# An antibody Fv against an HxlR-family DNA-binding transcriptional regulator from Methanolobus

Target sequence: MMKSLIDVVFMSEKRKDVLLLLQDGTKEMKVILETLNTTRQALLPQIRILEEHHLVTDSDDTYELTTIGKLIVNDMVSVLSILNVFDVDVDYWGTRNLDFIPSHLLRR

Starting Fv, with each chain numbered sequentially: VH: QVQLQESGPELVKPGASVKISCKASGYTFTDYYMSWVKQSNGKSLEWIGIIDPKNGQTNYNQKFKGKATLTVDQASSTAYMQLNSLTSEDSAVYYCVREDVNLVALDYWGQGTTLTVSS VL: DIVLTQSPSSIYASLGERVTLTCKASQDINRYLNWFQQKPGKSPKTLIYRASKLFDGVPSRFSGGGSGQDYSLTISSLEFEDIGIYYCLQILEDPLTFGGGTRLEIK

Predicted complex (target, then binder):
């Protein structure tokens, strides 16, 4: 399967959630399943895709972000924060002068 | 040490039901999943399904939906499999097997329960 | 369903010989493969997880390898107690599926 990195990172809620969870360090499979409230059969195919694209790796029966994974996730958090602000009411924000947005809404 | 003790052999008539038990010891029962496996003719292996003893959630092989029902009793550290509407094709050895969630592996097998469905 | 094809179906080998068994998956299973041994009249005993990692207590003469669709189990020096049937199992996707087994016997 030849997925682009945009598809890998943004087109699956489960892959996005795994990437965000691993942001703060290594996790065991049990921790990942419990935190994401999911099952092995739902999760492992997504882990496979993340490993196939070199965003996640396993070592000593734990999972962690690769160097590339860390770089992508750091920027992904910023994009998701902006998207969440504007998703509240895209028509309202899209018709406003964006020279002035209160900085606390931008989550810096 | 880790032990899975299954109930004894069963001889039943076609159309009956049977409930096989799997008593776990030597580990924290709710920390591991439990799968069930059918072995036919001493060789052919089929996965029946899995249960998470912590919350009772199951996932079944489609082939065994309606045939098998998996449950647990946390208080007794025992897993159960009920097989319904038995036919001669259900005659087999049935194993409970523990899944280590972190290793993603079936690590310890019960001794097997021989089921014979006789016409 | 993911199909696992084991070969050969039987191996006849001498004590001390190096023995290799293969397991081919119908699709990439990302090393989520177990190997287990079933001795005559006994329940299975798991040897290998994640394609290459040995369970505690498994003799070091056993090793596993492979990736993608192609996996192998090697016994570096065959011993008499190694007689039995060896199965591979994929645990990437439900339903979990097993290979047909390889019977190992001493010449």
């Amino acid at each position: 399967m030849m997925k682009s990195l945009i598809d890998v990172v943004f087109m699956s809620e489960k892959r996005k959630d795994v990437l965000l969870l691993l942001q703060d360090g290594t996790k065991e499979m049990k921790v990942i399943l419990e935190t994401l409230n999911t099952t092995r059969q739902a999760l492992l195919p997504q882990i496979r895709i993340l490993e196939e694209h070199h965003l996640v790796t396993d070592s000593d029966d734990t999972y962690e972000l690769t160097t590339i994974g860390k770089l992508i996730v750091n920027d992904m958090v910023s994009v998701l924060s902006i998207l969440n602000v504007f998703d509240v009411d895209v028509d309202y924000w899209g018709t406003r002068n964006l020279d002035f947005i209160p900085s606390h809404l931008l989550r810096r | 040490q880790v032990q899975l003790q299954e109930s004894g052999p069963e001889l039943v008539k076609p159309g009956a039901s049977v409930k096989i038990s799997c008593k776990a010891s030597g580990y924290t029962f709710t920390d591991y999943y439990m799968s069930w496996v059918k072995q036919s003719n001493g060789k052919s292996l089929e996965w029946i399904g899995i249960i998470d003893p912590k919350n009772g959630q199951t996932n079944y092989n489609q082939k065994f939906k309606g045939k098998a029902t998996l449950t647990v009793d946390q208080a007794s550290s025992t897993a159960y499999m009920q097989l319904n509407s038995l036919t001669s094709e259900d005659s087999a050895v049935y194993y409970c097997v523990r899944e280590d969630v972190n290793l993603v592996a079936l690590d310890y097998w019960g001794q097997g329960t021989t089921l014979t469905v006789s016409s | 369903d993911i199909v696992l094809t084991q070969s050969p179906s039987s191996i006849y080998a001498s004590l001390g010989e190096r023995v290799t068994l293969t397991c081919k998956a119908s699709q990439d299973i990302n090393r989520y493969l177990n190997w287990f041994q079933q001795k005559p009249g006994k329940s299975p005993k798991t040897l290998i997880y994640r394609a290459s990692k040995l369970f505690d207590g498994v003799p070091s003469r056993f090793s596993g390898g492979g990736s993608g669709q192609d996996y192998s189990l090697t016994i570096s020096s065959l011993e008499f107690e190694d007689i039995g049937i060896y199965y591979c199992l994929q645990i990437l996707e439900d339903p979990l599926t097993f290979g047909g087994g390889t019977r190992l016997e001493i010449k």

All structures and binding effects described here came from computation rather than measurement.

## Round 1: VH Glu99Gln and VL Glu93Arg

Following VH Glu99Gln and VL Glu93Arg, the binder was predicted to bind far less tightly than its parent, the best design so far. VH Glu99 had formed a salt bridge with target Arg40, whereas VL Glu93 only grazed target Pro45. The variant could not be placed reliably on the target. Losing the salt bridge was a plausible cause, although the mutations were not separated.

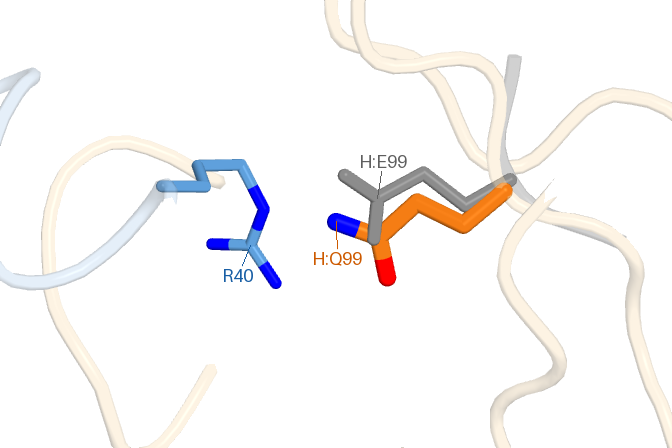
VH Glu99Gln overlaid on the parent's pose near target Arg40, with the old side chain gray, the new one orange and target residues blue. Dashes in these pictures mark polar contacts in a single prediction; a bond that most other predictions lack is treated as absent in the text.

## Round 2: VH Asn102Phe and VL Asn30Tyr

The sequence containing VH Asn102Phe and VL Asn30Tyr bound far more loosely in the prediction. VH Asn102 had hydrogen-bonded to target Glu28 and the backbone of Met29 and Lys30, which a phenyl ring cannot do. VL Asn30 had lain against target Arg48 and hydrogen-bonded to Glu51. No dependable pose emerged, and either ring could have been responsible.

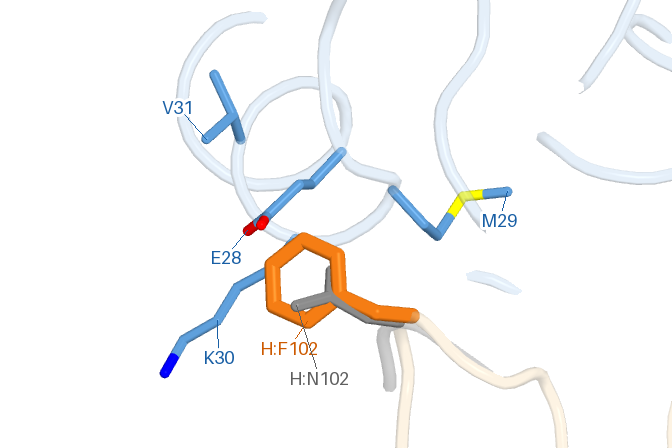
VH Asn102Phe overlaid on the parent's pose near target Glu28, Met29 and Lys30.

## Round 3: VH Asp31Gln

The VH Asp31Gln variant was modelled to bind about as tightly as the parent, which was retained. The aspartate had made a salt bridge and a backbone hydrogen bond with target Lys30; glutamine only brushed that lysine. The charge pair apparently contributed little, as is common where water competes for both partners.

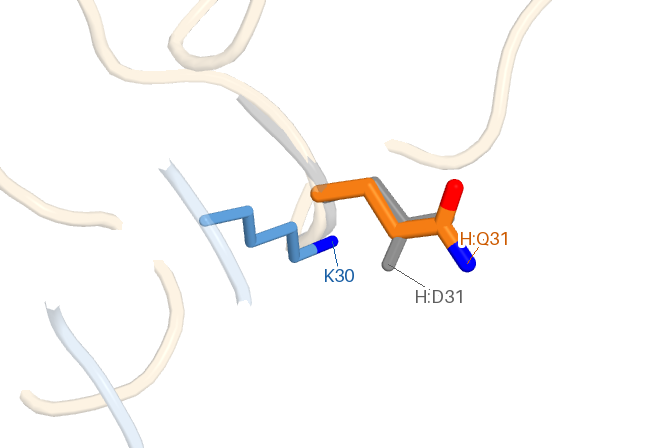
VH Asp31Gln beside target Lys30.

## Round 4: VL Tyr32Ile

VL Tyr32Ile brought a large loss in predicted affinity. This CDR-L1 tyrosine had rested against target Leu44 and hydrogen-bonded to Tyr63. Isoleucine is shorter and has no hydroxyl, which may explain why no credible complex was found.

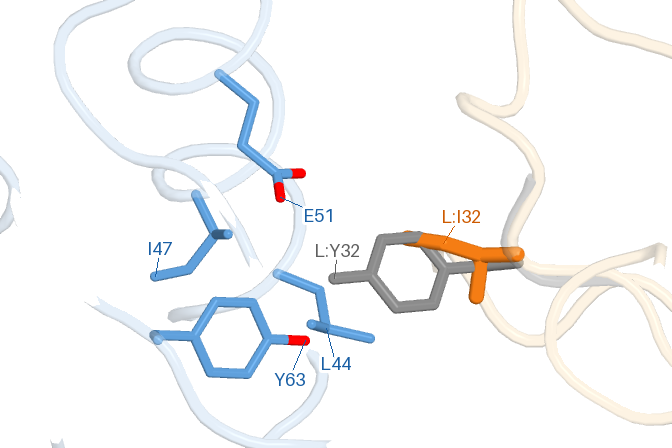
VL Tyr32Ile overlaid on the parent's pose near target Leu44, Glu51 and Tyr63.

## Round 5: VL Ile91Leu

The VL Ile91Leu change helped predicted binding, and the variant became the parent. Isoleucine in CDR-L3 had pressed against target Arg40, while leucine touched Arg40 and Leu44 only lightly. Elsewhere, an unfavorable approach of VL Asp28 to target Glu52 disappeared, as did a salt bridge between VL Lys53 and target Asp58. Moving the side-chain branch may have let the Fv settle differently, but the contacts gave no clear explanation.

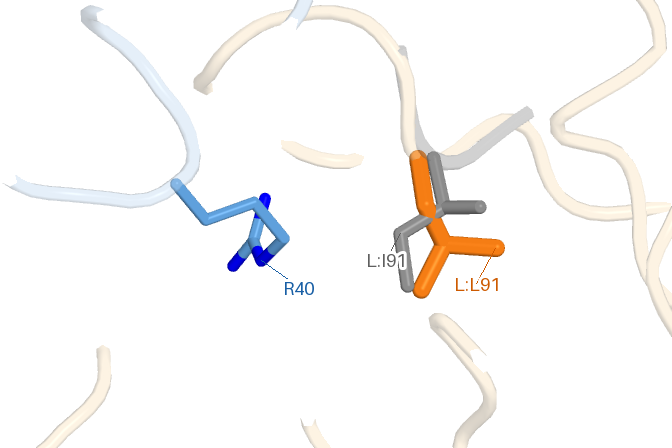
VL Ile91Leu beside target Arg40.

## Round 6: VL Asp94Phe

Following VL Asp94Phe, the binder was expected to hold the target far less tightly. The aspartate had supplied a second salt bridge to target Arg40 and had contacted Gln41. The variant's pose was uncertain, suggesting that a bulky, uncharged ring was a poor substitute for a carboxylate beside the arginine.

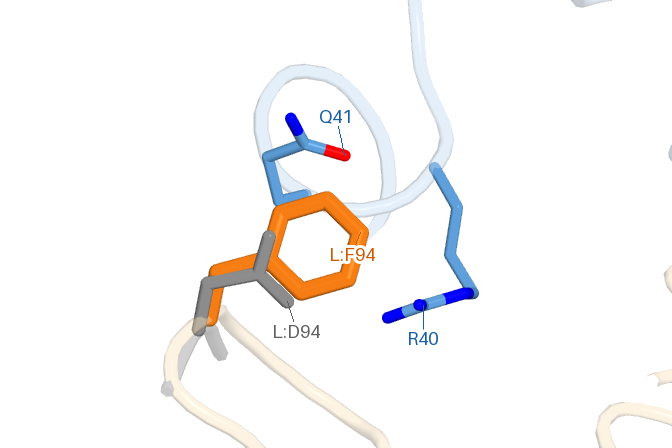
VL Asp94Phe overlaid on the parent's pose near target Arg40 and Gln41.

## Round 7: VH Asn102Lys and VL Leu92Tyr

The sequence containing VH Asn102Lys and VL Leu92Tyr bound far more loosely by computation and had no well-defined pose. VH Asn102 had hydrogen-bonded to target Glu28 and the Lys30 backbone, and VL Leu92 had lain against target Leu44 and Arg48. Lysine could in principle pair with the glutamate, but it cannot both donate and accept hydrogen bonds as the short amide does. This round alone could not apportion the loss.

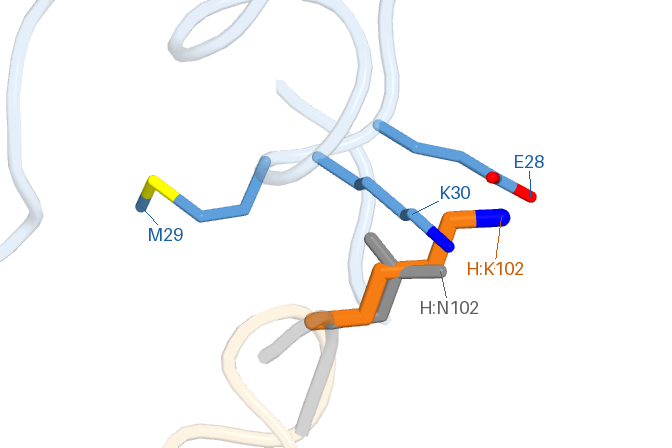
VH Asn102Lys overlaid on the parent's pose near target Glu28, Met29 and Lys30.

## Round 8: VH Asp31Gln and VL Asn30Gln

The variant with VH Asp31Gln and VL Asn30Gln was predicted to bind far less tightly than the parent, and its placement was unreliable. The VH mutation had been neutral in round 3, so suspicion fell on VL Gln30. Its extra methylene may have fitted poorly where asparagine had met target Arg48 and Glu51.

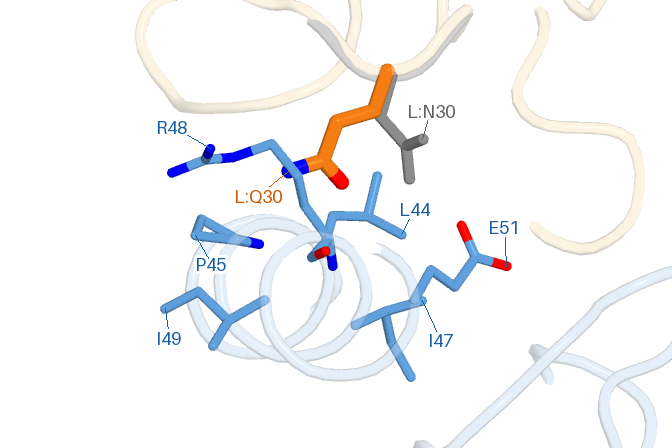
VL Asn30Gln overlaid on the parent's pose near target Arg48 and Glu51.

## Round 9: VH Val104Asn and VL Leu92Tyr

VH Val104Asn with VL Leu92Tyr produced a large gain in predicted affinity, and both were carried forward. VL Tyr92 gave up leucine's contact with target Leu44 but stayed against Arg48, adding a backbone hydrogen bond to it and a hydrogen bond to Glu52. Tyrosine suits such a charged patch, offering a flat face to arginine and a hydroxyl to glutamate. VH residue 104 exchanged faint contacts with target Met29, Arg40 and Leu44 for one with Arg48.

The wider interface also shifted. VH Tyr33 and Ile50 came against target Arg40, and VH Asn59 hydrogen-bonded to Gln41. VH Glu99 kept only its salt bridge to Arg40, and VL Asn30 lost its close contacts with target Arg48 and Glu51. Neither mutation could be credited alone, but the acceptance of VL Tyr92 pointed to VH Lys102 as the likelier problem in round 7.

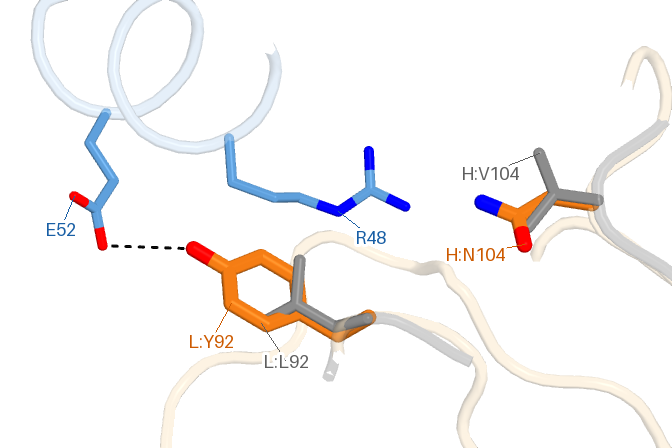
VL Leu92Tyr and VH Val104Asn, with the old binder laid onto the new pose and target Arg48 and Glu52 drawn.

## Round 10: VH Glu99Tyr and VL Asn30His

The VH Glu99Tyr and VL Asn30His changes severely hurt predicted binding, leaving no trustworthy pose. VL Asn30 now only skimmed target Glu51, whereas VH Glu99 still paired with target Arg40. As in round 1, removing that carboxylate was a likely cause, though the histidine may have contributed.

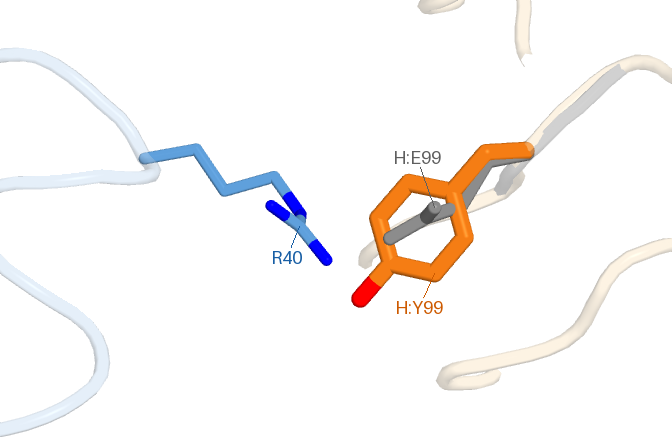
VH Glu99Tyr overlaid on the parent's pose near target Arg40.

## Round 11: VH Asp31Asn and VH Val101Ile

Following VH Asp31Asn and VH Val101Ile, the binder was predicted to bind more tightly, and it became the parent. VH Asn31 kept the backbone hydrogen bond to target Lys30 without the salt bridge that had already seemed dispensable. In CDR-H3, valine had contacted target Met29, Lys30 and Leu33; isoleucine kept these and also reached Arg40 and Leu44. Fuller occupation of this largely nonpolar pocket was a reasonable explanation, although neither mutation was tested alone.

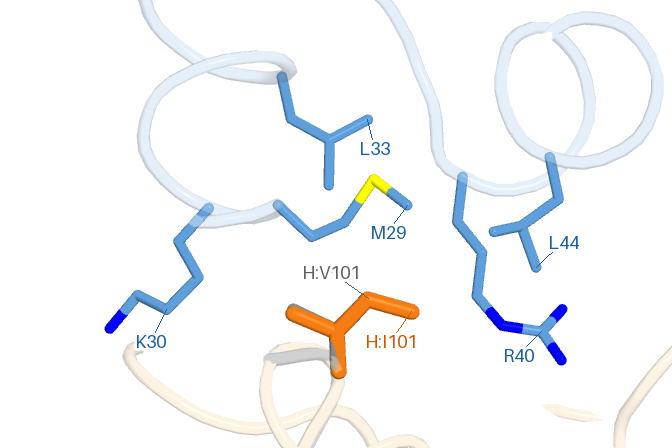
VH Val101Ile among target Met29, Lys30, Leu33, Arg40 and Leu44.

## Round 12: VH Gln57Tyr and VL Tyr32Met

The sequence containing VH Gln57Tyr and VL Tyr32Met bound far more loosely in the model and could not be positioned with confidence. VH Gln57 had rested on target Thr39. VL Tyr32 by now hydrogen-bonded to target Arg48, Glu51 and Tyr63, a network methionine was unlikely to sustain. The effect of the VH mutation remained unknown.

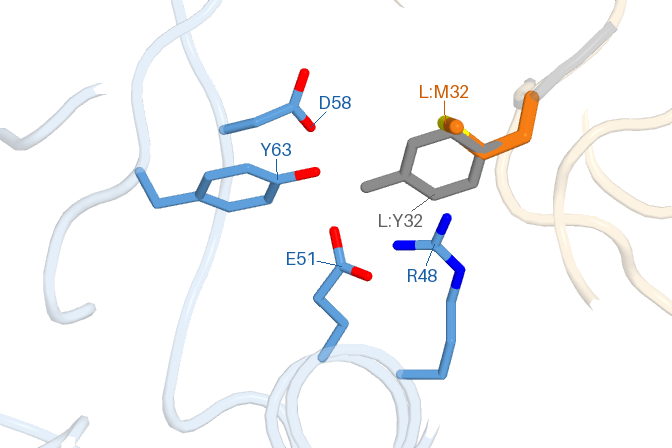
VL Tyr32Met overlaid on the parent's pose near target Arg48, Glu51 and Tyr63.

## Round 13: VH Ile101Asn and VL Tyr32Val

The variant with VH Ile101Asn and VL Tyr32Val was computed to bind far less tightly than the parent, with no convincing pose. It put a polar amide at the position facing target Met29, Leu33 and Leu44, and a small hydrocarbon in place of the hydrogen-bonding VL tyrosine. Either mismatch might have sufficed.

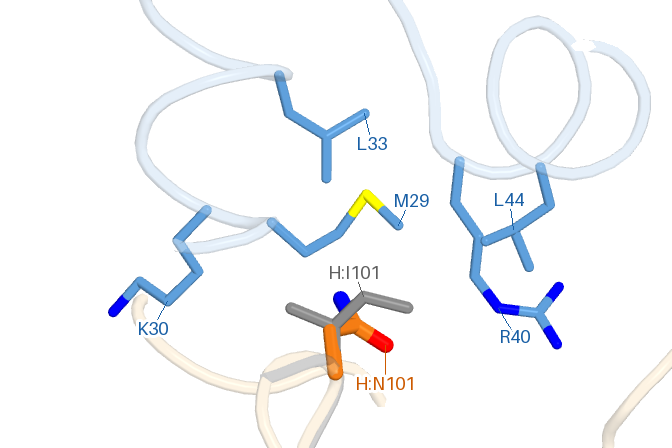
VH Ile101Asn overlaid on the parent's pose near target Met29, Leu33, Arg40 and Leu44.

## Round 14: VH Tyr33Phe

VH Tyr33Phe caused a large loss in predicted affinity and left the pose unresolved. This CDR-H1 tyrosine had lain against target Arg40 without a hydrogen bond to the target. The contacts therefore did not explain why removing only its hydroxyl mattered so much.

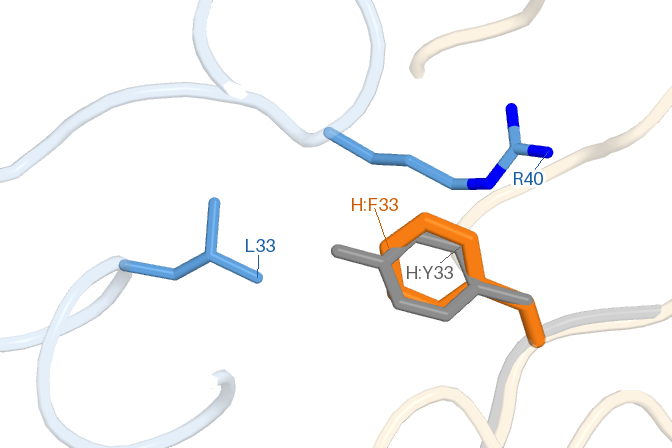
VH Tyr33Phe overlaid on the parent's pose near target Leu33 and Arg40.

## Round 15: VL Tyr32His

The VL Tyr32His change badly hurt predicted binding, and no reliable complex was obtained. Histidine is aromatic and polar, but probably too short to reproduce the bonds to target Arg48, Glu51 and Tyr63. Together with the isoleucine, methionine and valine variants, this suggested a need for both tyrosine's reach and its hydroxyl.

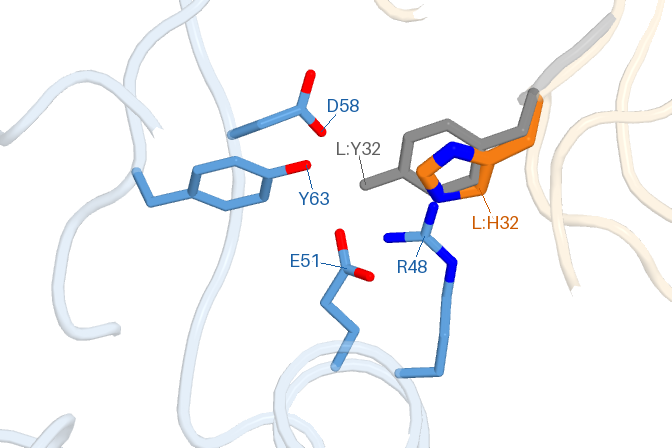
VL Tyr32His overlaid on the parent's pose near target Arg48, Glu51 and Tyr63.

## Round 16: VL Arg50Gln

Following VL Arg50Gln, the binder was expected to bind far less tightly, and its pose was in doubt. The CDR-L2 arginine had formed a salt bridge with target Asp58. Glutamine, shorter and neutral, presumably could not complement an acidic patch that also included target Asp61.

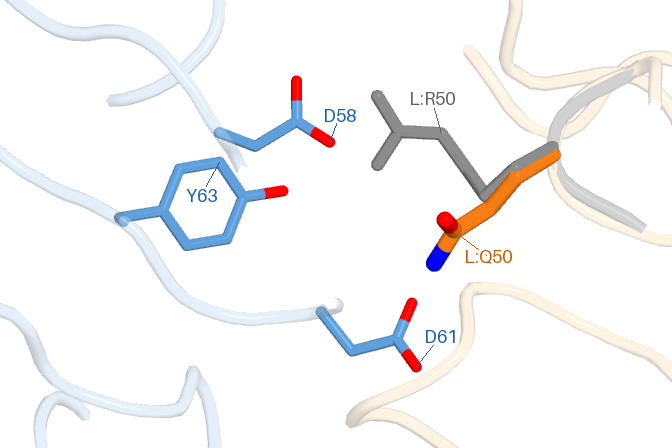
VL Arg50Gln overlaid on the parent's pose near target Asp58, Asp61 and Tyr63.

## Round 17: VL Asn30Val and VL Asp94His

The sequence containing VL Asn30Val and VL Asp94His bound far more loosely in the prediction and found no dependable placement. VL Asn30 had made only slight contact with target Glu51, while VL Asp94 had paired with target Arg40. Losing that charge pair was the likelier cause, in keeping with round 6, though valine could not be excluded.

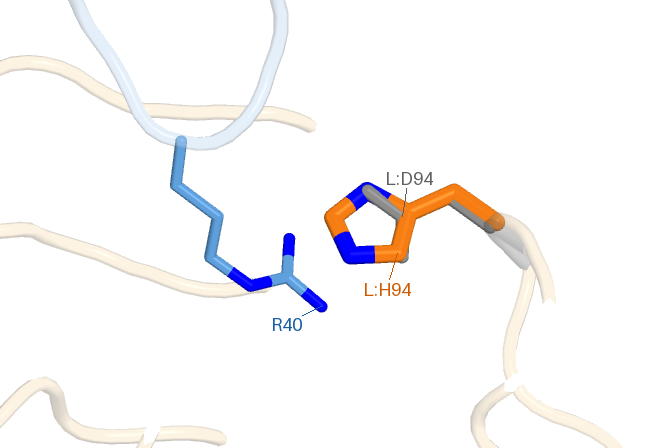
VL Asp94His overlaid on the parent's pose near target Arg40.

## What the predictions favored

The best design was the round 11 variant, carrying VH Asp31Asn, Val101Ile and Val104Asn with VL Ile91Leu and Leu92Tyr. It had a confidently modelled interface and was predicted to bind far better than the starting Fv.

Final Fv: VH: QVQLQESGPELVKPGASVKISCKASGYTFTNYYMSWVKQSNGKSLEWIGIIDPKNGQTNYNQKFKGKATLTVDQASSTAYMQLNSLTSEDSAVYYCVREDINLNALDYWGQGTTLTVSS VL: DIVLTQSPSSIYASLGERVTLTCKASQDINRYLNWFQQKPGKSPKTLIYRASKLFDGVPSRFSGGGSGQDYSLTISSLEFEDIGIYYCLQLYEDPLTFGGGTRLEIK

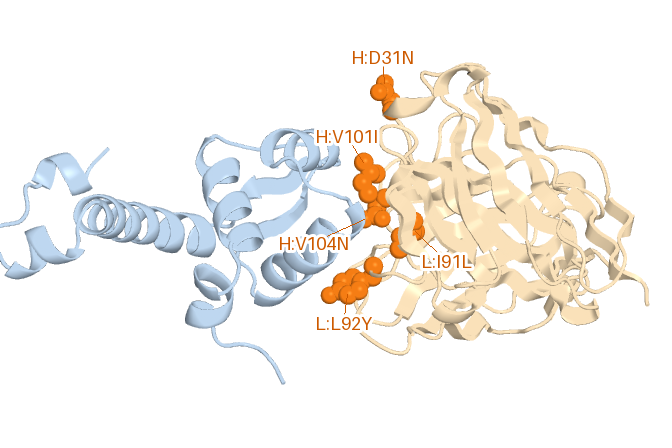
The final complex, with the target pale blue, the binder pale orange and side chains that differ from the start shown as orange spheres.

The predictions favored surrounding target Arg40 with carboxylates at VH 99 and VL 94, and with VH Tyr33 and Ile50 against its side chain. The neighboring pocket around target Met29, Leu33 and Leu44 suited a branched hydrophobic residue at VH 101, while the compact amide of VH Asn102 matched target Glu28 and the adjacent backbone. Tyrosines at VL 32 and 92 suited the region around target Arg48, and VL Arg50 and Lys53 complemented target Asp58 and Asp61. Leucine was preferred to isoleucine at VL 91, and VH 31 needed no charge.

The predictions argued against removing either acid beside target Arg40, neutralizing VL Arg50, replacing VL Tyr32 or stripping the hydroxyl from VH Tyr33. Larger residues at VH 102 and substitutions at VL 30 also appeared unfavorable, although these were only tested alongside other mutations.